# Tuning a minibinder against the molecular chaperone Tir

Our target is the molecular chaperone Tir from Desulfomicrobiaceae.

Target sequence: MSTALQQYVEDIERVLPRVVSEWELLGDVTEEGAVWGFDIEEDDVSGFVVLESNVGTYDVPTVSVSLSLGPVSEADREDLLDMLAISAQLLDACMTITPPIGEEGEEYFLIQTKFLAKDFSEARILSAIKSLVAQLDMFFGAQ

Starting minibinder: MKKELTEEEREEIRKAYREVIAELREERAKAKTKKERRKVRRKRMRADYLYAFAMNGGSVPFPFS

Predicted structure:
Amino acid sequence: MSTALQQYVEDIERVLPRVVSEWELLGDVTEEGAVWGFDIEEDDVSGFVVLESNVGTYDVPTVSVSLSLGPVSEADREDLLDMLAISAQLLDACMTITPPIGEEGEEYFLIQTKFLAKDFSEARILSAIKSLVAQLDMFFGAQ
Amino acid sequence: MKKELTEEEREEIRKAYREVIAELREERAKAKTKKERRKVRRKRMRADYLYAFAMNGGSVPFPFS
Repeated sequence: MSTALQQYVEDIERVLPRVVSEWELLGDVTEEGAVWGFDIEEDDVSGFVVLESNVGTYDVPTVSVSLSLGPVSEADREDLLDMLAISAQLLDACMTITPPIGEEGEEYFLIQTKFLAKDFSEARILSAIKSLVAQLDMFFGAQ
Repeated sequence: MKKELTEEEREEIRKAYREVIAELREERAKAKTKKERRKVRRKRMRADYLYAFAMNGGSVPFPFS
């Protein structure tokens, strides 16, 4: 168990019940980080909060907040190009995908914002979630 | 990465995962609304994540997008 991440884990778990409808830790906290799944019933969305300790060459802990979209395997080339075009229009966010997961290596689209773990706060994550929901509705709600 | 898995442990993880997926396929077949289908998709995505986590020896398969 990493003591460097323990304070961030405690802060995230204290805040999550105040900003989402349901949440759960997915797997264990390790020296590499932690992942929480969440749902927001009123907005009919689900997503992830991810704490990562070792992204890139330098050890700078980060938190990402994502809302999940559909599987990449259902997207054709035009859909992929559209995702890139949408990503360029997002404010403080991007379109991305999960790593391959599950037995079949499925990938899922995400709309995501990422910031330094030291900047984590209830206000920051609430603002992130609200912004992601609004932008998801703007670009995908009429579909 | 925390630990190496034995082949026996890997097979146990596959078995548990496949049981969950089979249940979700039945739930998907019964889903009648767009909202119900989205809920099944969310459950499938979480099951896929937990499988990846378990097969990675209890560590998150980083980087996570």

Every structure and binding outcome here is a prediction, and none has been measured.

## D48->F

We begin with D48->F, in the binder's second helix. The aspartate lies against target I101 and G102, and hydrogen-bonds to Y108 and, backbone to backbone, to G102.

The substitution is predicted to impair binding, and we keep the starting design. No reliable complex emerges. Phenylalanine probably lacks room here, and its ring cannot replace the bond to Y108.

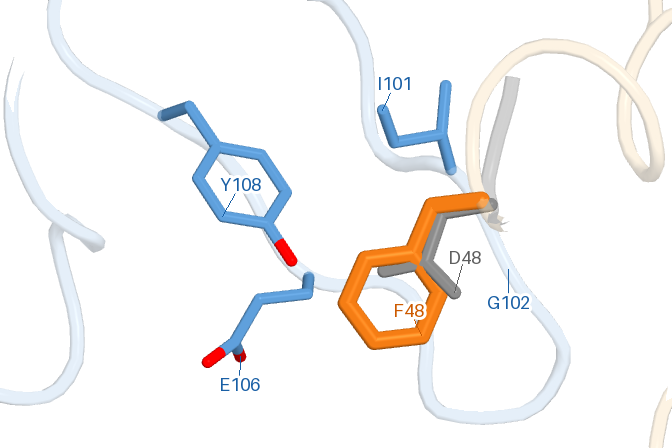
D48->F overlaid on the earlier pose near target I101, G102 and Y108, with the old side chain gray, the new one orange and target residues blue. The close-ups each come from a single predicted structure, whose polar contacts are dashed; only those that persist from model to model count as bonds in the text.

## P63->V

Next is P63->V, in the binder's tail loop, where proline only grazes target E52 and P99.

Predicted binding is stronger, making this the running best. Valine rests against target E52, while binder F62 moves from target E32, G33 and E52 onto P99. Removing proline's constraint may let the tail settle better.

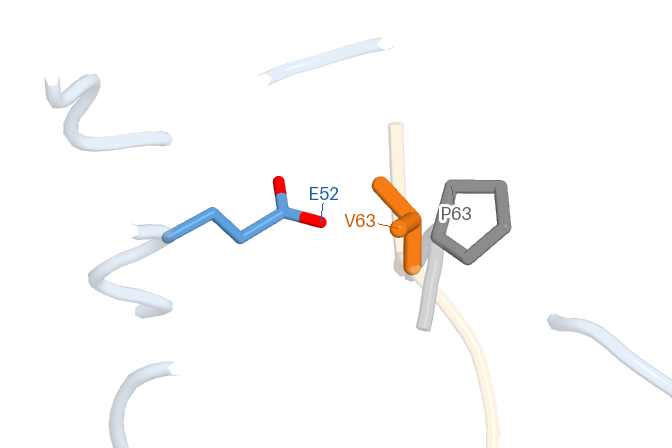
P63->V beside target E52.

## Y49->R

Back on the second helix, we try Y49->R. The tyrosine sits against target L26 and V35.

Predicted binding is much weaker, so tyrosine stays. The complex has no dependable arrangement, plausibly because a charged side chain is a poor match for this greasy patch.

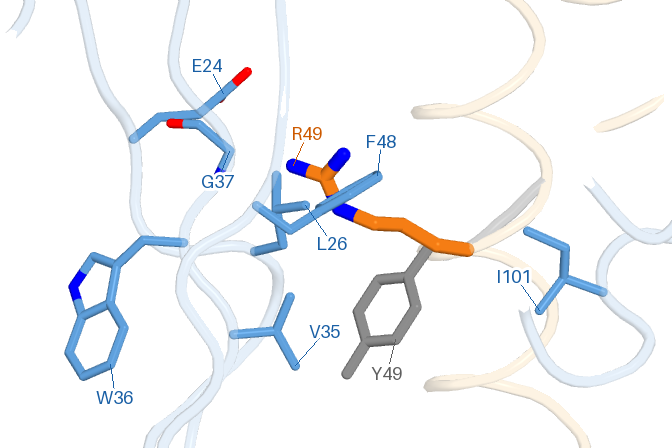
Y49->R overlaid on the earlier pose, near target L26, V35, F48 and I101.

## M45->Q + V60->W

Now a pair, M45->Q + V60->W. Binder M45 contacts target F48, S68 and Y108, while V60, in the tail, merely brushes T30 and E32 through A34.

Together they are predicted to improve binding, and both enter the running best. Glutamine keeps the Y108 contact and hydrogen-bonds to target S68 and the L69 backbone. Tryptophan covers target L26 and V35, and binder Y49 gains target F48 and I101. Polar pairing and hydrophobic burial could both contribute, but we cannot divide the credit.

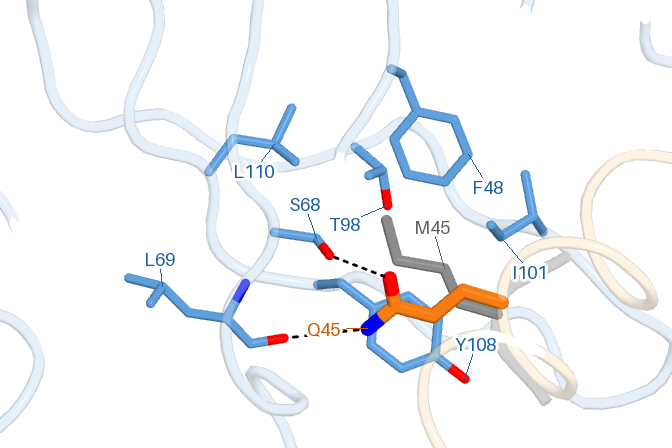
M45->Q among target F48, S68, L69 and Y108.

## R46->K

What about R46->K? This helix arginine forms salt bridges with target E22 and E24, touches L26, G37 and F38, and hydrogen-bonds to the F38 backbone.

The swap is predicted to impair binding, and we leave it behind. Lysine retains only target E24 and L26. The charge is conserved, but in this design arginine's longer reach and broader tip seem to matter.

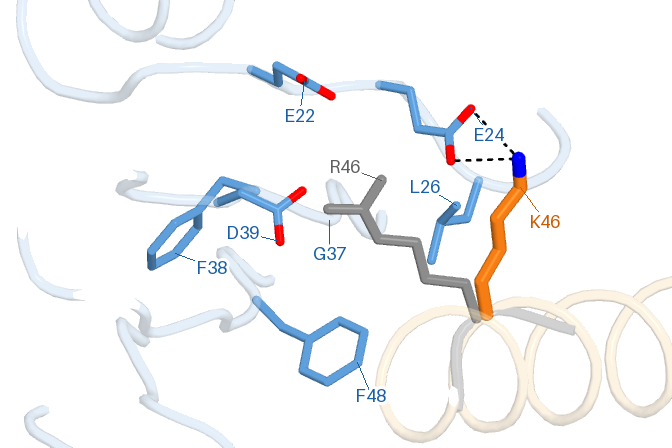
R46->K near target E22, E24, L26 and F38.

## K39->R + Y49->H

K39->R + Y49->H changes the same helix. Binder K39 hardly reaches target E41, whereas Y49 nestles against target L26, F48 and I101.

Predicted binding is far weaker, and neither is kept. Arginine makes a salt bridge with target E41, but histidine loses L26 and the binder shifts. The smaller, more polar ring is the likelier cause, given the result with Y49->R, though it is not tested alone.

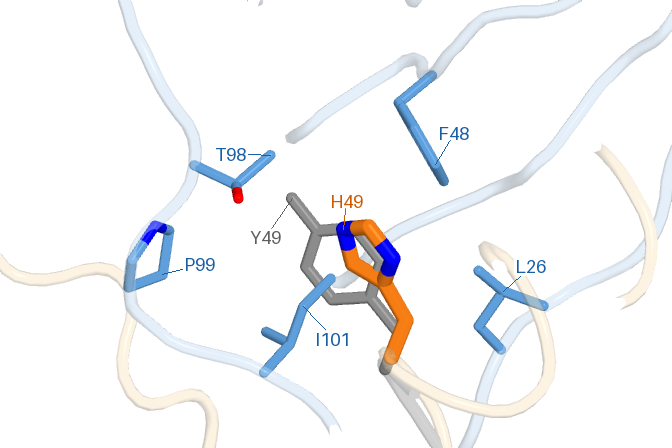
Y49->H beside target L26, F48 and I101.

## Q45->F

With Q45->F we revisit the binder glutamine that touches target Y108 and hydrogen-bonds to S68 and the L69 backbone.

This is predicted to impair binding severely, so Q45 remains. No convincing complex forms. The site accepts flexible methionine and glutamine, which suggests that a rigid ring fits badly, besides forfeiting the hydrogen bonds.

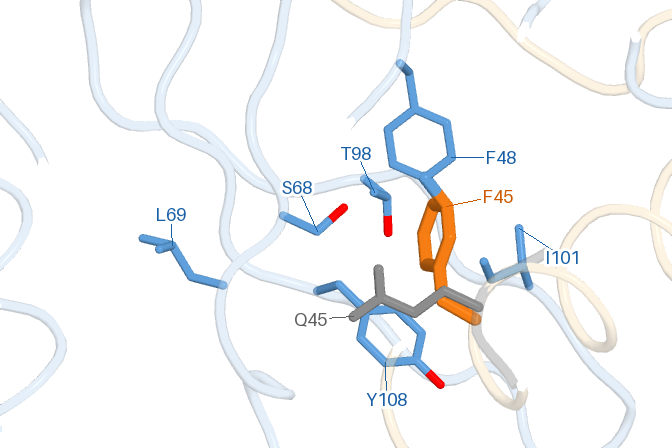
Q45->F near target F48, S68, L69 and Y108.

## W60->I + S65->Q

In the tail we try W60->I + S65->Q. Binder W60 covers target L26 and V35, and S65 skims E52, V55 and G56.

Predicted binding is weaker, and the running best stands. Isoleucine lies along target E32 through A34, with a backbone hydrogen bond to E32, while glutamine just grazes T96. Leaving the hydrophobic patch may be the cost, although either substitution could contribute.

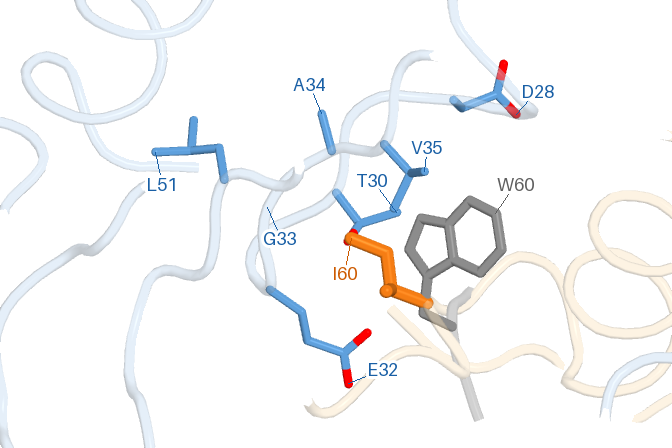
W60->I near target E32, G33, A34 and V35.

## R46->I

R46->I takes us back to the binder arginine that pairs with target E22, E24 and the F38 backbone.

Here predicted binding is much weaker, and we discard the variant. Its placement on the target is uncertain. Isoleucine offers none of those polar links, and its branch close to the backbone may sit awkwardly in this helix.

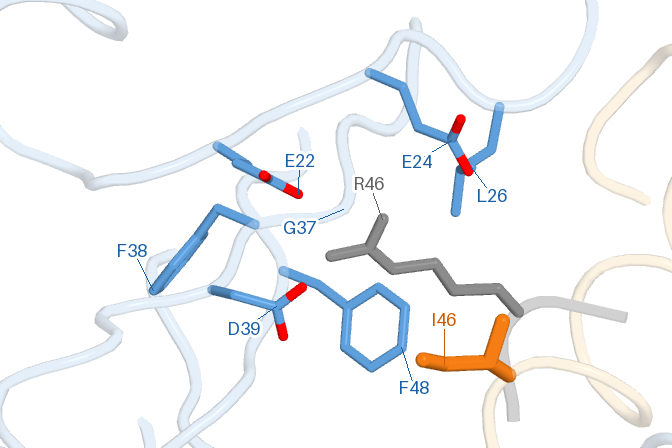
R46->I near target E22, E24, L26 and F38.

## R41->Y + F62->L

Next comes R41->Y + F62->L. Binder R41 leans from the helix onto target G70, and F62 reaches from the tail to P99 and I101.

The pair is predicted to impair binding greatly and is dropped. Without a trustworthy complex, we cannot tell whether the added ring, the removed ring or both are responsible.

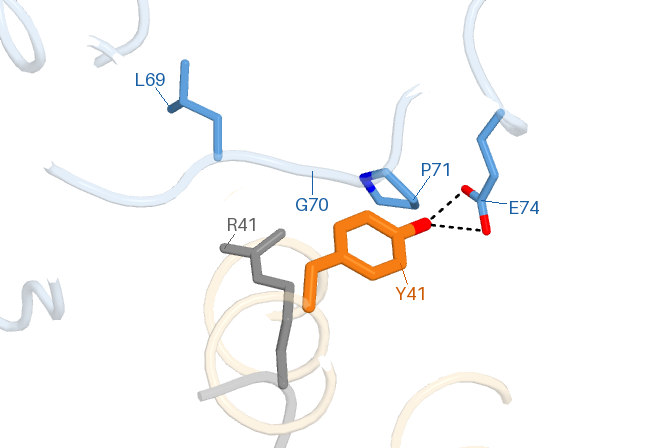
R41->Y near target L69, G70, P71 and E74.

## P61->E

Consider P61->E, at a tail proline with no consistent target contact.

Predicted binding is stronger, and this becomes the running best. The glutamate lands near target E32, a like charge, so its own contacts do not explain the gain. Binder Y49 picks up target T98 and binder A52 regains I101, so perhaps a freer tail lets the helix seat better.

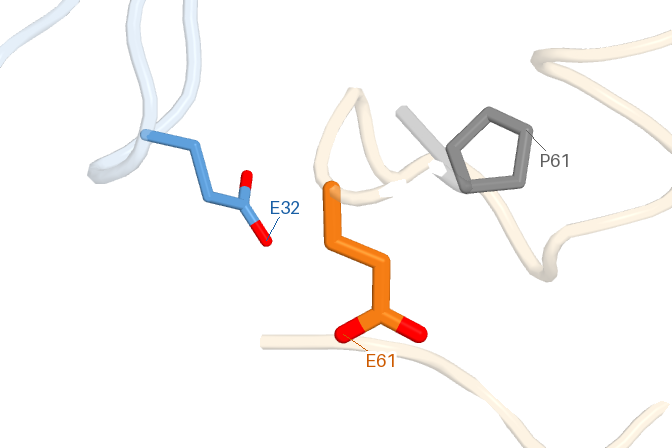
P61->E beside target E32.

## K35->H + D48->F

Now we take K35->H + D48->F. Binder K35 forms a salt bridge with target E41 and touches D44, while D48 still holds I101, G102 and Y108.

Predicted binding is far weaker, so both are set aside. Again no reliable complex appears. D48->F is unfavorable by itself, making it the leading suspect, and histidine may add to the cost by weakening the charge pairing.

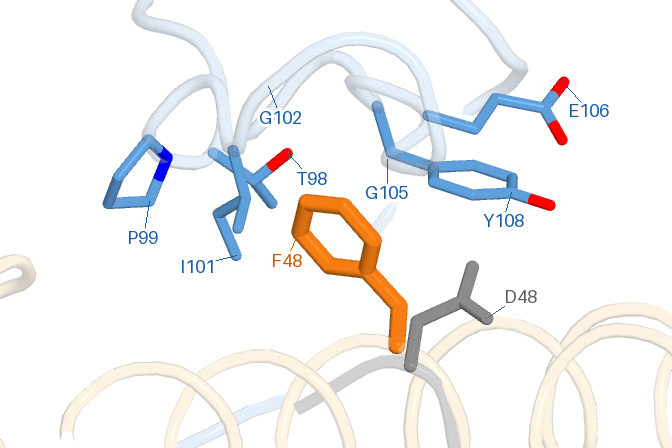
D48->F near target I101, G102 and Y108.

## R42->Y + A52->T

R42->Y + A52->T alters two helix positions. Binder R42 forms salt bridges with target E22 and D39 and touches S46, while A52 meets I101.

This variant is predicted to improve binding, and we carry both forward. Tyrosine lies across target G37, F38, S46 and F48, hydrogen-bonding to the G37 and F38 backbone as binder R46 releases those residues. Threonine keeps target I101 and adds a bond to the G102 backbone. Close packing and backbone bonds may outweigh the lost salt bridges, though neither substitution is isolated.

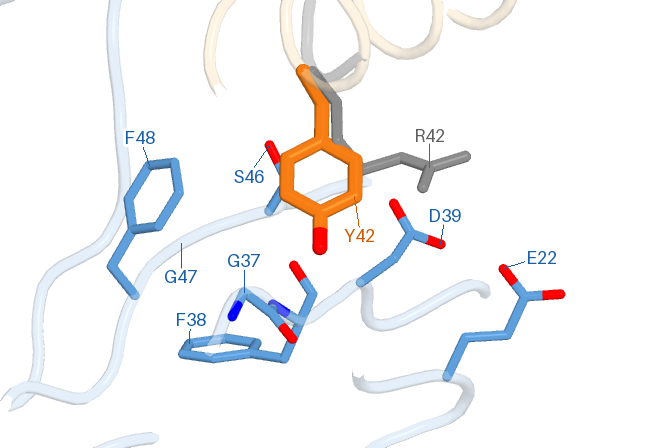
R42->Y among target G37, F38, S46 and F48.

## D48->L

D48->L puts a similarly sized, nonpolar side chain in place of the binder aspartate that contacts target I101, G102 and Y108.

It is predicted to impair binding sharply, and D48 stays. The binder shifts, leaving leucine only skimming target G33, A34 and L51, and binder Y17 loses target G102 and E103. Since leucine is disfavored too, aspartate's hydrogen bonding probably matters beyond its size.

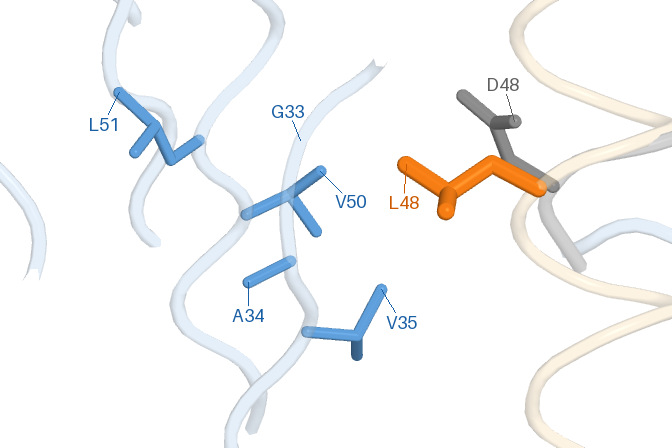
D48->L with the old binder overlaid on the new pose, near target G33, A34 and L51.

## R46->L + T52->E

We turn to R46->L + T52->E. Binder R46 now has just its salt bridge to target E24 and contact with L26. Binder T52 touches target I101 and bonds to the G102 backbone.

Predicted binding is essentially unchanged, so the running best stays. Leucine contacts target L26 and F48, and glutamate preserves threonine's contacts. Arginine may be more dispensable now that binder Y42 holds the target backbone, or leucine may fit where isoleucine does not. The second substitution could also mask a loss.

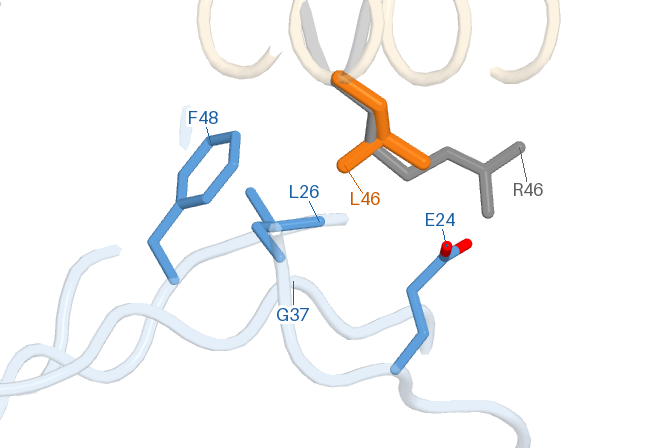
R46->L near target E24, L26 and F48.

## W60->G + E61->R

In the tail, we try W60->G + E61->R. Binder W60 now covers target L26, T30 and V35 and hydrogen-bonds to D28 and E32 through backbone atoms. Binder E61 sits near target E32.

Predicted binding is weaker, and we keep neither. Arginine rests against target E32, but glycine scarcely contacts anything, and binder Y42 loses target F38 and F48. Losing the large ring probably outweighs any relief from charge repulsion.

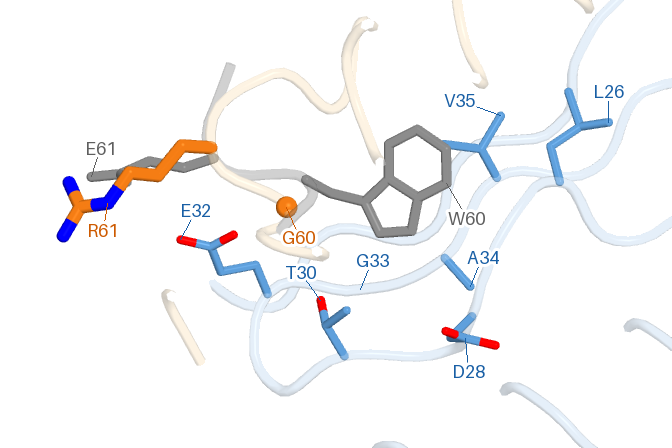
W60->G + E61->R near target L26, T30, E32 and V35.

## R38->H

R38->H replaces a helix arginine that grips target D44 through a salt bridge and a hydrogen bond to its backbone.

Predicted binding holds about level, and we retain arginine. Histidine still touches and hydrogen-bonds to target D44, suggesting that a polar partner suffices here without a full charge.

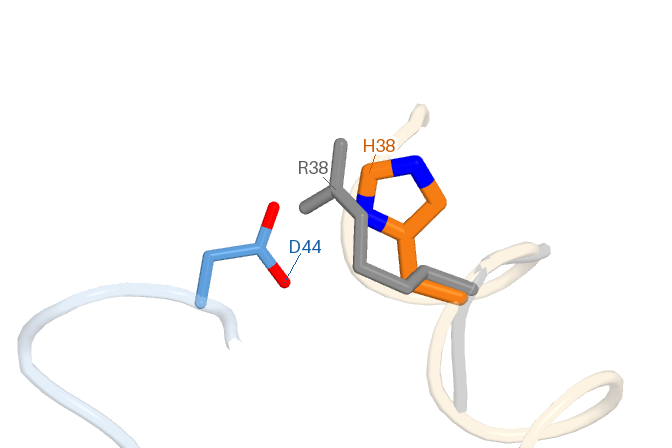
R38->H beside target D44.

## W60->L

W60->L changes only the binder tryptophan, which spans target L26, T30 and V35 and bonds to D28 and E32.

The substitution is predicted to impair binding, so tryptophan stays. Leucine keeps the backbone bond to target E32 and lies along T30 and E32 through A34, but loses L26, V35 and D28. This isolates the position and suggests that tryptophan's reach and ring NH matter beyond simple hydrophobicity.

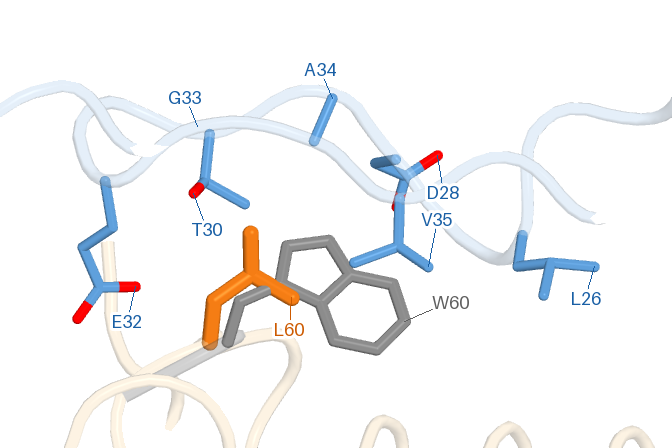
W60->L near target L26, D28, T30, E32 and V35.

## What this target wants

The best design overall carries R42->Y + M45->Q + A52->T + V60->W + P61->E + P63->V. Its modelled interface is confident, and predicted binding is much stronger than at the start.

Final minibinder: MKKELTEEEREEIRKAYREVIAELREERAKAKTKKERRKVRYKRQRADYLYTFAMNGGSWEFVFS

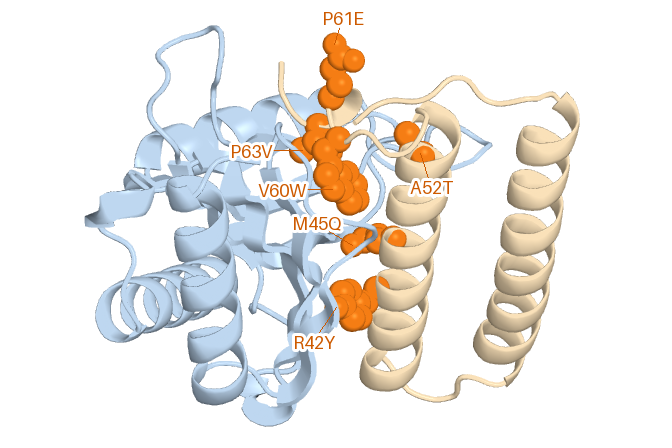
The final complex, with the target pale blue, the binder pale orange and side chains that differ from the start as orange spheres.

The predictions favor a helix that combines hydrogen bonding with aromatic packing. Binder position 48 wants aspartate, against target G102 and Y108. Position 45 suits a flexible side chain, with glutamine reaching target S68 and L69. Position 49 wants tyrosine over target L26, F48 and I101. Binder Y42 and T52, favored as a pair, bond to the target's backbone.

In the binder's tail, the predictions favor tryptophan at 60, covering target L26 and V35, with valine at 63 and glutamate at 61 in place of prolines. Charge appears more negotiable: binder position 38 accepts histidine, and position 46 prefers arginine to lysine or isoleucine, yet tolerates leucine alongside Y42 and T52->E.

The changes to avoid, by these predictions, are nonpolar side chains at binder position 48, phenylalanine at 45, arginine and probably histidine at 49, and smaller residues at 60.